The target was a DUF6841 domain-containing protein from Alphaproteobacteria.

Target sequence: MDAQVRKLFERYERLFRKSLAGDADMDEVTSVYASAFIAASPAGIMVGKNDDQLKQAMEQGYARYRAIGTKEMRIRDVRISPIDEHHCVAHVAWTSIFARKGQTDVTIDFDVHYLVQKLAGEPKIFGWVSGDEQEVLRKHGIA

Starting nanobody, numbered sequentially along its chain: QVQLQESGGGLVQPGGSLRLSCAASGTPFYLTILGWYRQAPGKERELVASISNIGETKYAESVEGRFTISRDNVKNTLYLQMNSLKPEDTAMYYCRDYWYNSWGQGTQVTVSS

Structure prediction before any mutation:
């Protein structure tokens, strides 16, 4: 499972890069998620379904990332904490880089902890825990 | 495009009540977390309350028990019921959509005798 989960996040990173370039298929982007998910942060809890409304919200979210000057979103590290033969937590260290007009780029490191399930098929993300990423962007003057 | 419009602010005596409204459009209302923030003169903007897409709420310690956040997913409207108002509640109150990190223009609440 470890190697398959690492490949999942390599794919997720590539899809993020394509989405920043405006060249992503939202079917591929949402294929990393299970049919339902729960997400938590200091801002609260969100429960969602992997449906057409999610695809639309993500497409608009990536357009916003482009509009605020996002140059890069890359993974620095993946640490896997197994739960059982079908489940793990993937602790993913992300680096984001934002262009500022007439200014030095801003680099922000952050962690997201993903709940991953692998049954018979490909591993899928069914939840995550993150910080308040939008507040971090605001404090740096990006958003 | 996202638009958030607050209303319901005003001048009220200590101990009084107000109900703030935030009309939202263009947000993924069924997915987003919504929140109320406030900013008093000379202070940083602070979270007052938030509500998840499933109705889970969070309150700043200073307002817990006095304020109630709620949402109407049919009308795409966020509310803040403010009871037992104190002079320290005086601030500009802002509505926030967390999905796009969008903010309204604010509505002023003034608690004065």

All structures and binding effects described here were computed, and none were measured.

## Trial 1: Tyr30Leu

The Tyr30Leu variant was compared with the starting design, the first template, and its predicted binding was equivalent. In CDR1, the binder's first recognition loop, Tyr30 had packed against target Gln53 and hydrogen-bonded to target Asp51 and the Leu54 backbone. Leucine only grazed Gln53, while binder Asn101 gained a hydrogen bond to the target's Gln134 backbone. The tyrosine's contacts seemed dispensable, but the swap was not kept.

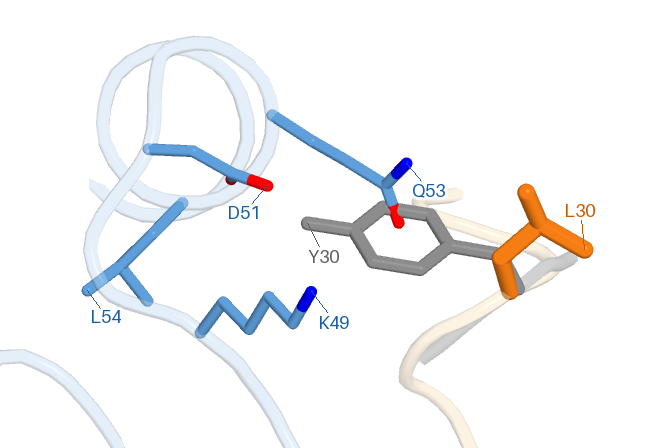
Tyr30Leu, with the old side chain in gray, the new one in orange, and target Lys49, Asp51, Gln53 and Leu54 in blue. In every panel, a dashed line is a polar contact in that particular model; the text goes by what most predictions agree on, which may be fewer bonds.

## Trial 2: Ser50Met

With Ser50Met in CDR2, binding was likely to be comparable. Serine had hydrogen-bonded to the backbone of target Ala43. Methionine packed against that alanine instead, and binder Lys58 lost its hydrogen bond to the target's Pro42 backbone. The new packing may have offset the lost bonds, and the template stayed unchanged.

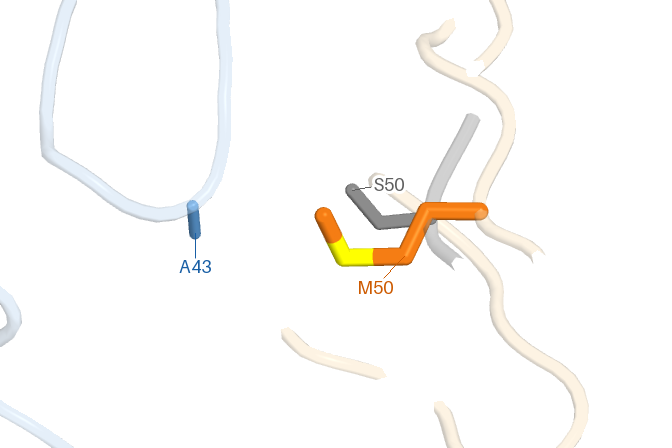
Ser50Met beside target Ala43.

## Trial 3: Ser52Arg

Introducing Ser52Arg into CDR2 lowered the predicted affinity. Serine had only brushed target Ile45, and the variant could not be placed reliably on the target. A long, charged side chain may have been hard to accommodate beside this nonpolar residue. The swap was dropped.

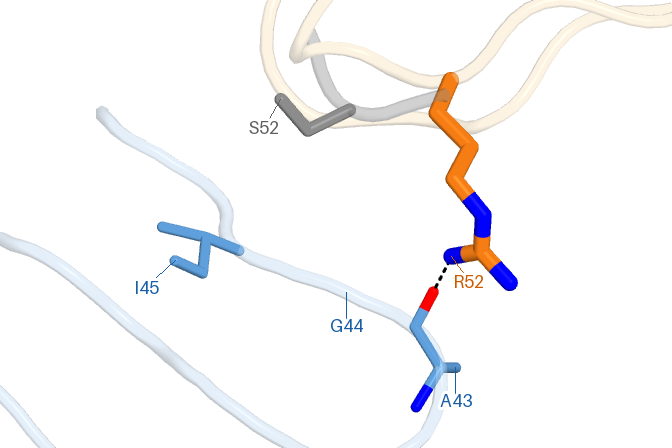
Ser52Arg near target Ala43, Gly44 and Ile45.

## Trial 4: Tyr30Asn

Tyr30Asn probably left the binder holding the target more tightly, and this variant became the template. Like leucine, asparagine gave up the tyrosine's bonds to target Asp51 and Leu54 and barely reached Gln53. Binder Asn101 again bonded to the target's Gln134 backbone. The contacts therefore did not explain why asparagine fared better than leucine, although a small polar group may have suited a position largely left to water.

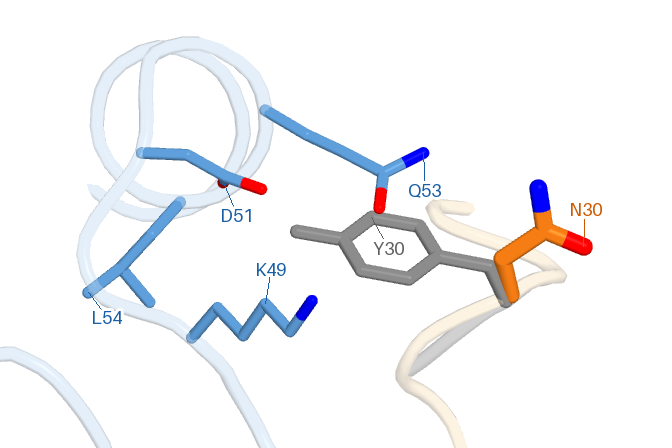
Tyr30Asn near target Asp51, Gln53 and Leu54.

## Trial 5: Asn53Lys

The Asn53Lys variant was set against the template, and its predicted binding was far worse. In CDR2, Asn53 had hydrogen-bonded to the backbone of target Val47. With lysine, no dependable pose emerged. Backbone hydrogen bonds require the right distance and angle, which a short amide may have supplied better than a long, flexible, charged chain. Asparagine stayed.

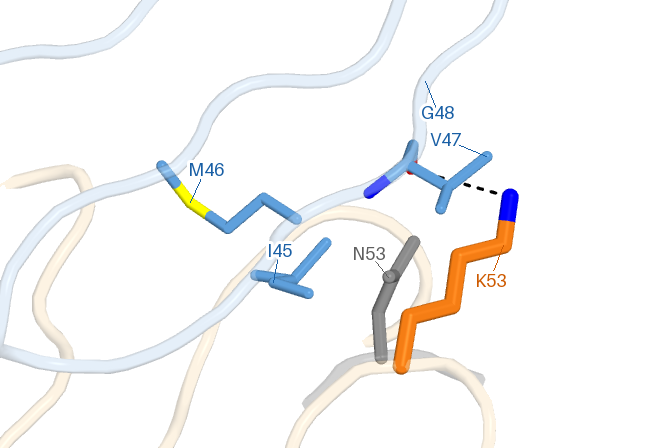
Asn53Lys alongside target Ile45, Met46, Val47 and Gly48.

## Trial 6: Tyr100Phe

With Tyr100Phe in CDR3, binding was expected to be much the same. Tyrosine had hydrogen-bonded to target Gln60 and the Ala57 backbone, and packed against Gln60 and Arg64. Phenylalanine lost those two bonds but packed against target Gln60, Gly61 and Arg64, keeping the bond from its own backbone to Arg64. Binder Ile33 lost contact with target Ile45. The hydroxyl apparently added little, and the template was retained.

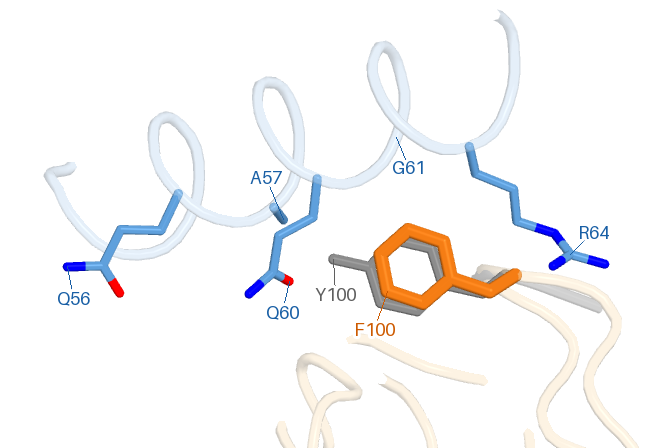
Tyr100Phe near target Ala57, Gln60, Gly61 and Arg64.

## Trial 7: Tyr100Leu

Introducing Tyr100Leu raised the computed affinity, and the swap was carried forward. Leucine kept only the packing against target Gln60 and the backbone bond to Arg64. Elsewhere, the backbone of binder Gly26 bonded to target Gln60, binder Trp99 bonded to the target's Ala57 backbone, and binder Ile33 packed against target Ala43. Binder Asn101 lost its bond to target Gln134. Since removing the hydroxyl alone had made no clear difference, replacing the ring may have let neighboring residues settle against the target helix.

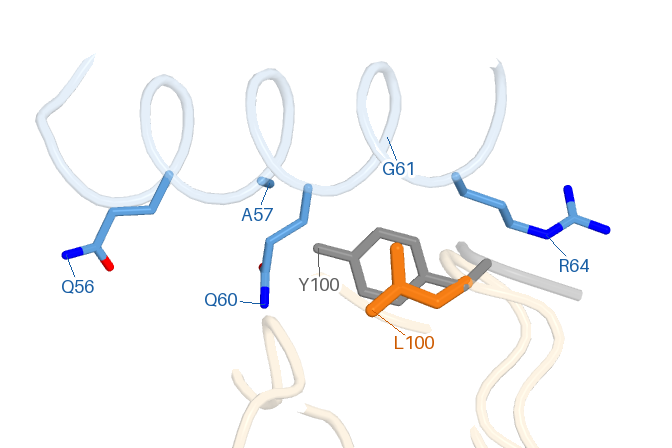
Tyr100Leu near target Ala57, Gln60 and Arg64.

## Trial 8: Leu31Phe

Leu31Phe in CDR1 probably left the binder holding the target just as tightly. Leucine had skimmed a largely nonpolar patch, and phenylalanine packed against target Phe37, Met46, Leu54 and Ala57 within it. An aromatic ring suited that chemistry, yet the closer contact brought no clear predicted gain. The swap was not adopted.

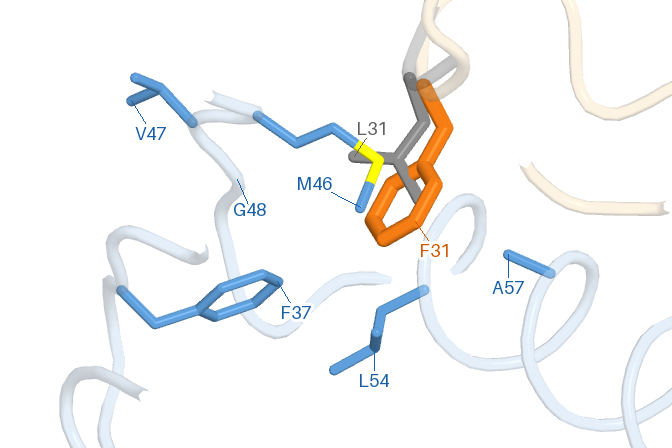
Leu31Phe among target Phe37, Met46, Leu54 and Ala57.

## Trial 9: Asn30Ser and Leu100Tyr

A variant with Asn30Ser and Leu100Tyr was compared with the template, and its predicted binding was far worse. Serine hydrogen-bonded to target Gln53, which asparagine had only grazed. Tyrosine restored its bonds to target Ala57 and Gln60 and packed more widely than leucine, but binder Gly26 lost its bond to Gln60. The decline agreed with the earlier preference for leucine, though serine's share could not be separated. Added contacts had not meant a better design, and both swaps were dropped.

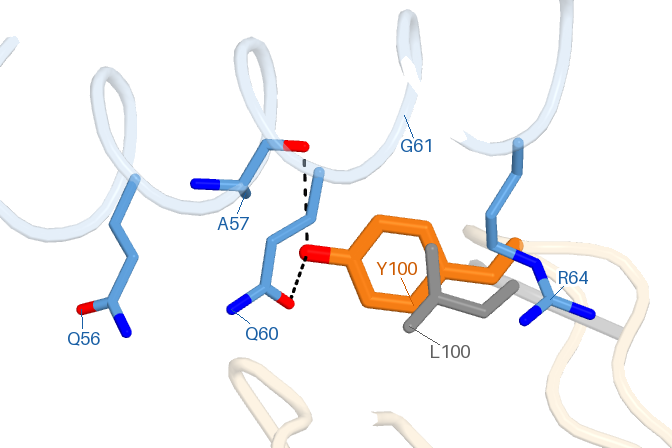
Leu100Tyr near target Ala57, Gln60, Gly61 and Arg64.

## Trial 10: Ile33Leu and Ser50Asn

With Ile33Leu in CDR1 and Ser50Asn in CDR2, binding was likely to be better, and both entered the template. Leucine kept isoleucine's packing against target Ala43 but not Gly44. Ser50 had by then no stable contact, whereas asparagine hydrogen-bonded to the Ala43 backbone. Binder Ser52, Ile54 and Glu56 also came to pack against target Ile45. The amide's longer reach may have helped seat CDR2, but neither swap was tested alone.

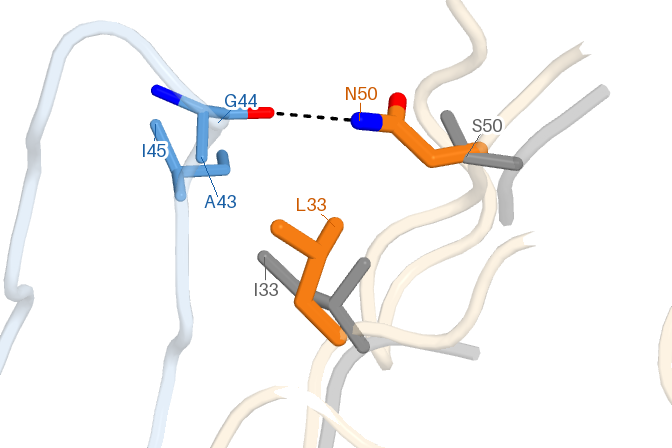
Ile33Leu and Ser50Asn beside target Ala43, Gly44 and Ile45.

## Trial 11: Pro28Phe, Ile54Glu and Glu56Asp

Introducing Pro28Phe, Ile54Glu and Glu56Asp together sharply lowered the predicted affinity. In CDR1, Pro28 had packed against target Ala57. In CDR2, Ile54 had rested on target Ile45 and Val47, and Glu56 on Ile45. The variant had no trustworthy pose. A charge against nonpolar residues, a bulky ring at 28 or a shorter chain at 56 could each have contributed. None was kept.

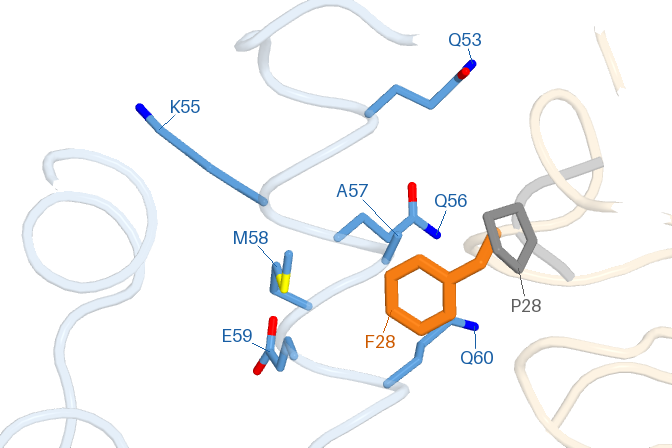
Pro28Phe near target Gln53, Gln56, Ala57 and Gln60, with the variant laid onto the earlier design's pose.

## Trial 12: Asn50Tyr

Asn50Tyr probably left the binder holding the target less tightly, and it was discarded. Asparagine's bond to the target's Ala43 backbone gave way to a glancing contact. Binder Ser52, Ile54 and Glu56 all lost their packing against target Ile45, although binder Leu31 gained packing against target Met46. Flexible methionine had been tolerated here earlier, so the rigid ring may have been too awkward for the space.

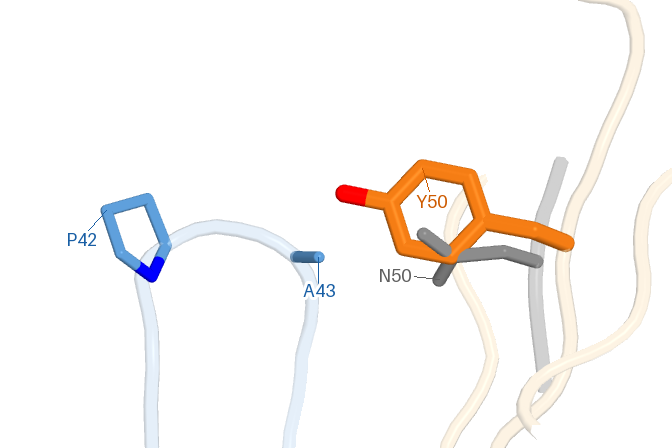
Asn50Tyr beside target Pro42 and Ala43.

## Trial 13: Ser102Tyr

The Ser102Tyr variant was weighed against the template, and its predicted binding was equivalent. At the end of CDR3, serine had made no lasting contact, and tyrosine only brushed target Arg64. Binder Ile54 lost its packing against target Ile45. The ring seemed to add little at this edge of the interface, and the template stayed as it was.

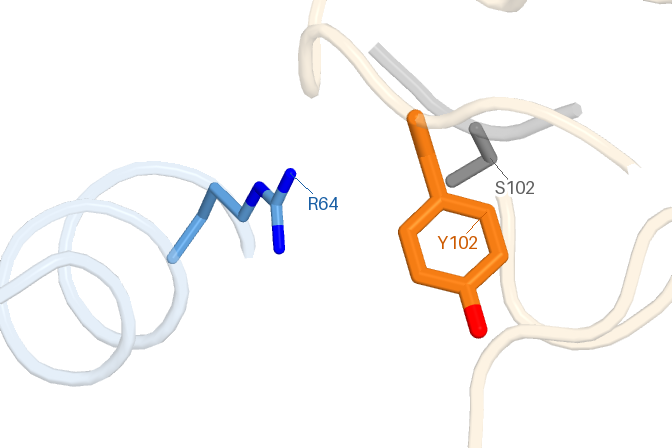
Ser102Tyr near target Arg64.

## Trial 14: Pro28Val, Leu31Phe and Arg96Ile

With Pro28Val, Leu31Phe and Arg96Ile, binding was expected to be better, and all three were carried forward. Valine extended proline's packing from target Ala57 to Gln53 and Gln56. Phenylalanine replaced leucine's light contacts with packing against target Phe37, Gln53, Leu54 and Ala57. In CDR3, Arg96 had originally formed a salt bridge with target Asp132, but in this template it only grazed target Gln134, against which isoleucine packed.

Binder Leu33 gained packing against target Gly44 and Met46, and the binder's framework Tyr37 hydrogen-bonded to Gln134. The CDR2 contacts with target Ile45 disappeared. Closer packing across the interface may have outweighed that loss, but no single swap could be credited, and Leu31Phe alone had been neutral earlier.

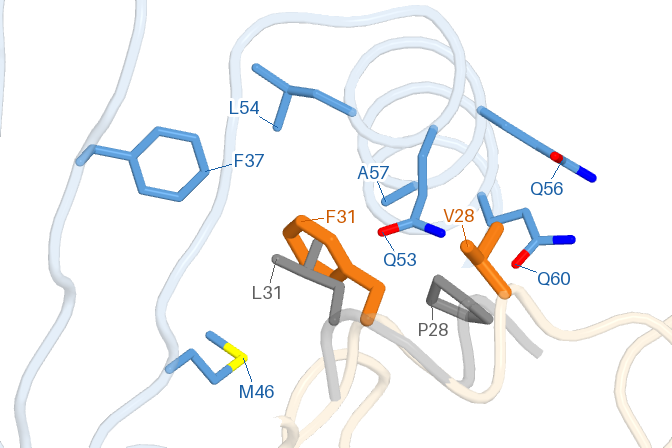
Leu31Phe and Pro28Val near target Phe37, Gln53, Leu54, Gln56 and Ala57.

## Trial 15: Asn30Tyr, Phe31Leu and Ser102Ala

Introducing Asn30Tyr, Phe31Leu and Ser102Ala lowered the computed affinity, so the template was retained. Asn30 had by then formed a hydrogen bond to target Gln53, which tyrosine replaced with packing. Leucine only skimmed the patch that phenylalanine had packed against, and alanine, like serine, barely reached target Arg64. The two CDR1 reversions seemed the likelier causes, though their effects were not isolated.

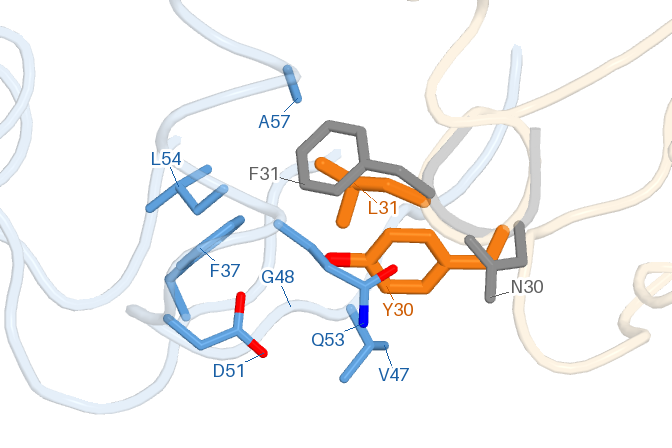
Phe31Leu and Asn30Tyr near target Phe37, Gln53, Leu54 and Ala57.

## Trial 16: Ser102Tyr

Ser102Tyr, made on the current template, probably left the binder holding the target more tightly, and it was kept. Serine and tyrosine both only brushed target Arg64, so the contacts did not explain the gain. The same swap had been neutral in trial 13, suggesting that its value depended on the surrounding sequence.

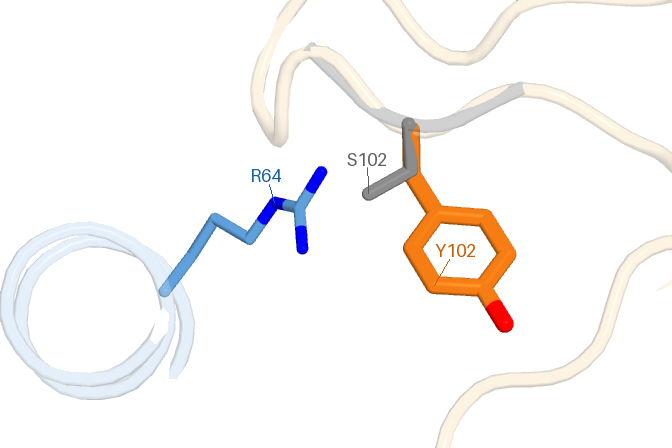
Ser102Tyr beside target Arg64.

## The final design and the target's preferences

The trial 16 variant was the best overall, with a confidently modelled interface and far better predicted binding than the start. It carried Pro28Val, Tyr30Asn, Leu31Phe, Ile33Leu, Ser50Asn, Arg96Ile, Tyr100Leu and Ser102Tyr.

Final sequence: QVQLQESGGGLVQPGGSLRLSCAASGTVFNFTLLGWYRQAPGKERELVANISNIGETKYAESVEGRFTISRDNVKNTLYLQMNSLKPEDTAMYYCIDYWLNYWGQGTQVTVSS

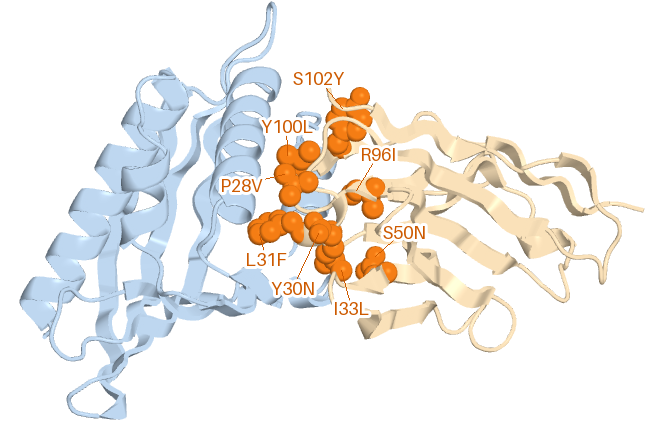
The final complex, with the target in pale blue, the binder in pale orange, and side chains that differ from the start as orange spheres.

Along the target's stretch from Pro42 to Val47, the predictions favored polar side chains that reached the backbone: binder Asn50 to Ala43, Asn53 to Val47 and Lys58 to Pro42. Nonpolar binder Leu33 and Ile54 packed alongside them.

Around target Phe37, Met46 and the helix from Gln53 to Arg64, the favored design placed nonpolar Val28, Phe31, Trp99 and Leu100, with a small polar Asn30 bonding to target Gln53. At a second target helix, binder Ile96, Tyr98, Asn101 and Tyr37 gathered around Gln134, while framework Arg45 and Trp103 packed against target Arg138. Tyrosine at binder position 102 helped only in the last template.

The support was clearest for Asn30, Asn53 and Leu100, each compared through single swaps, and weaker for residues changed in groups or never varied. The predictions argued against arginine at binder position 52, lysine at 53, tyrosine at 30, 50 or 100, and the combination of Phe28, Glu54 and Asp56. Overall, they favored compact amides at the polar contacts and well-fitted nonpolar side chains around them, rather than simply more contacts.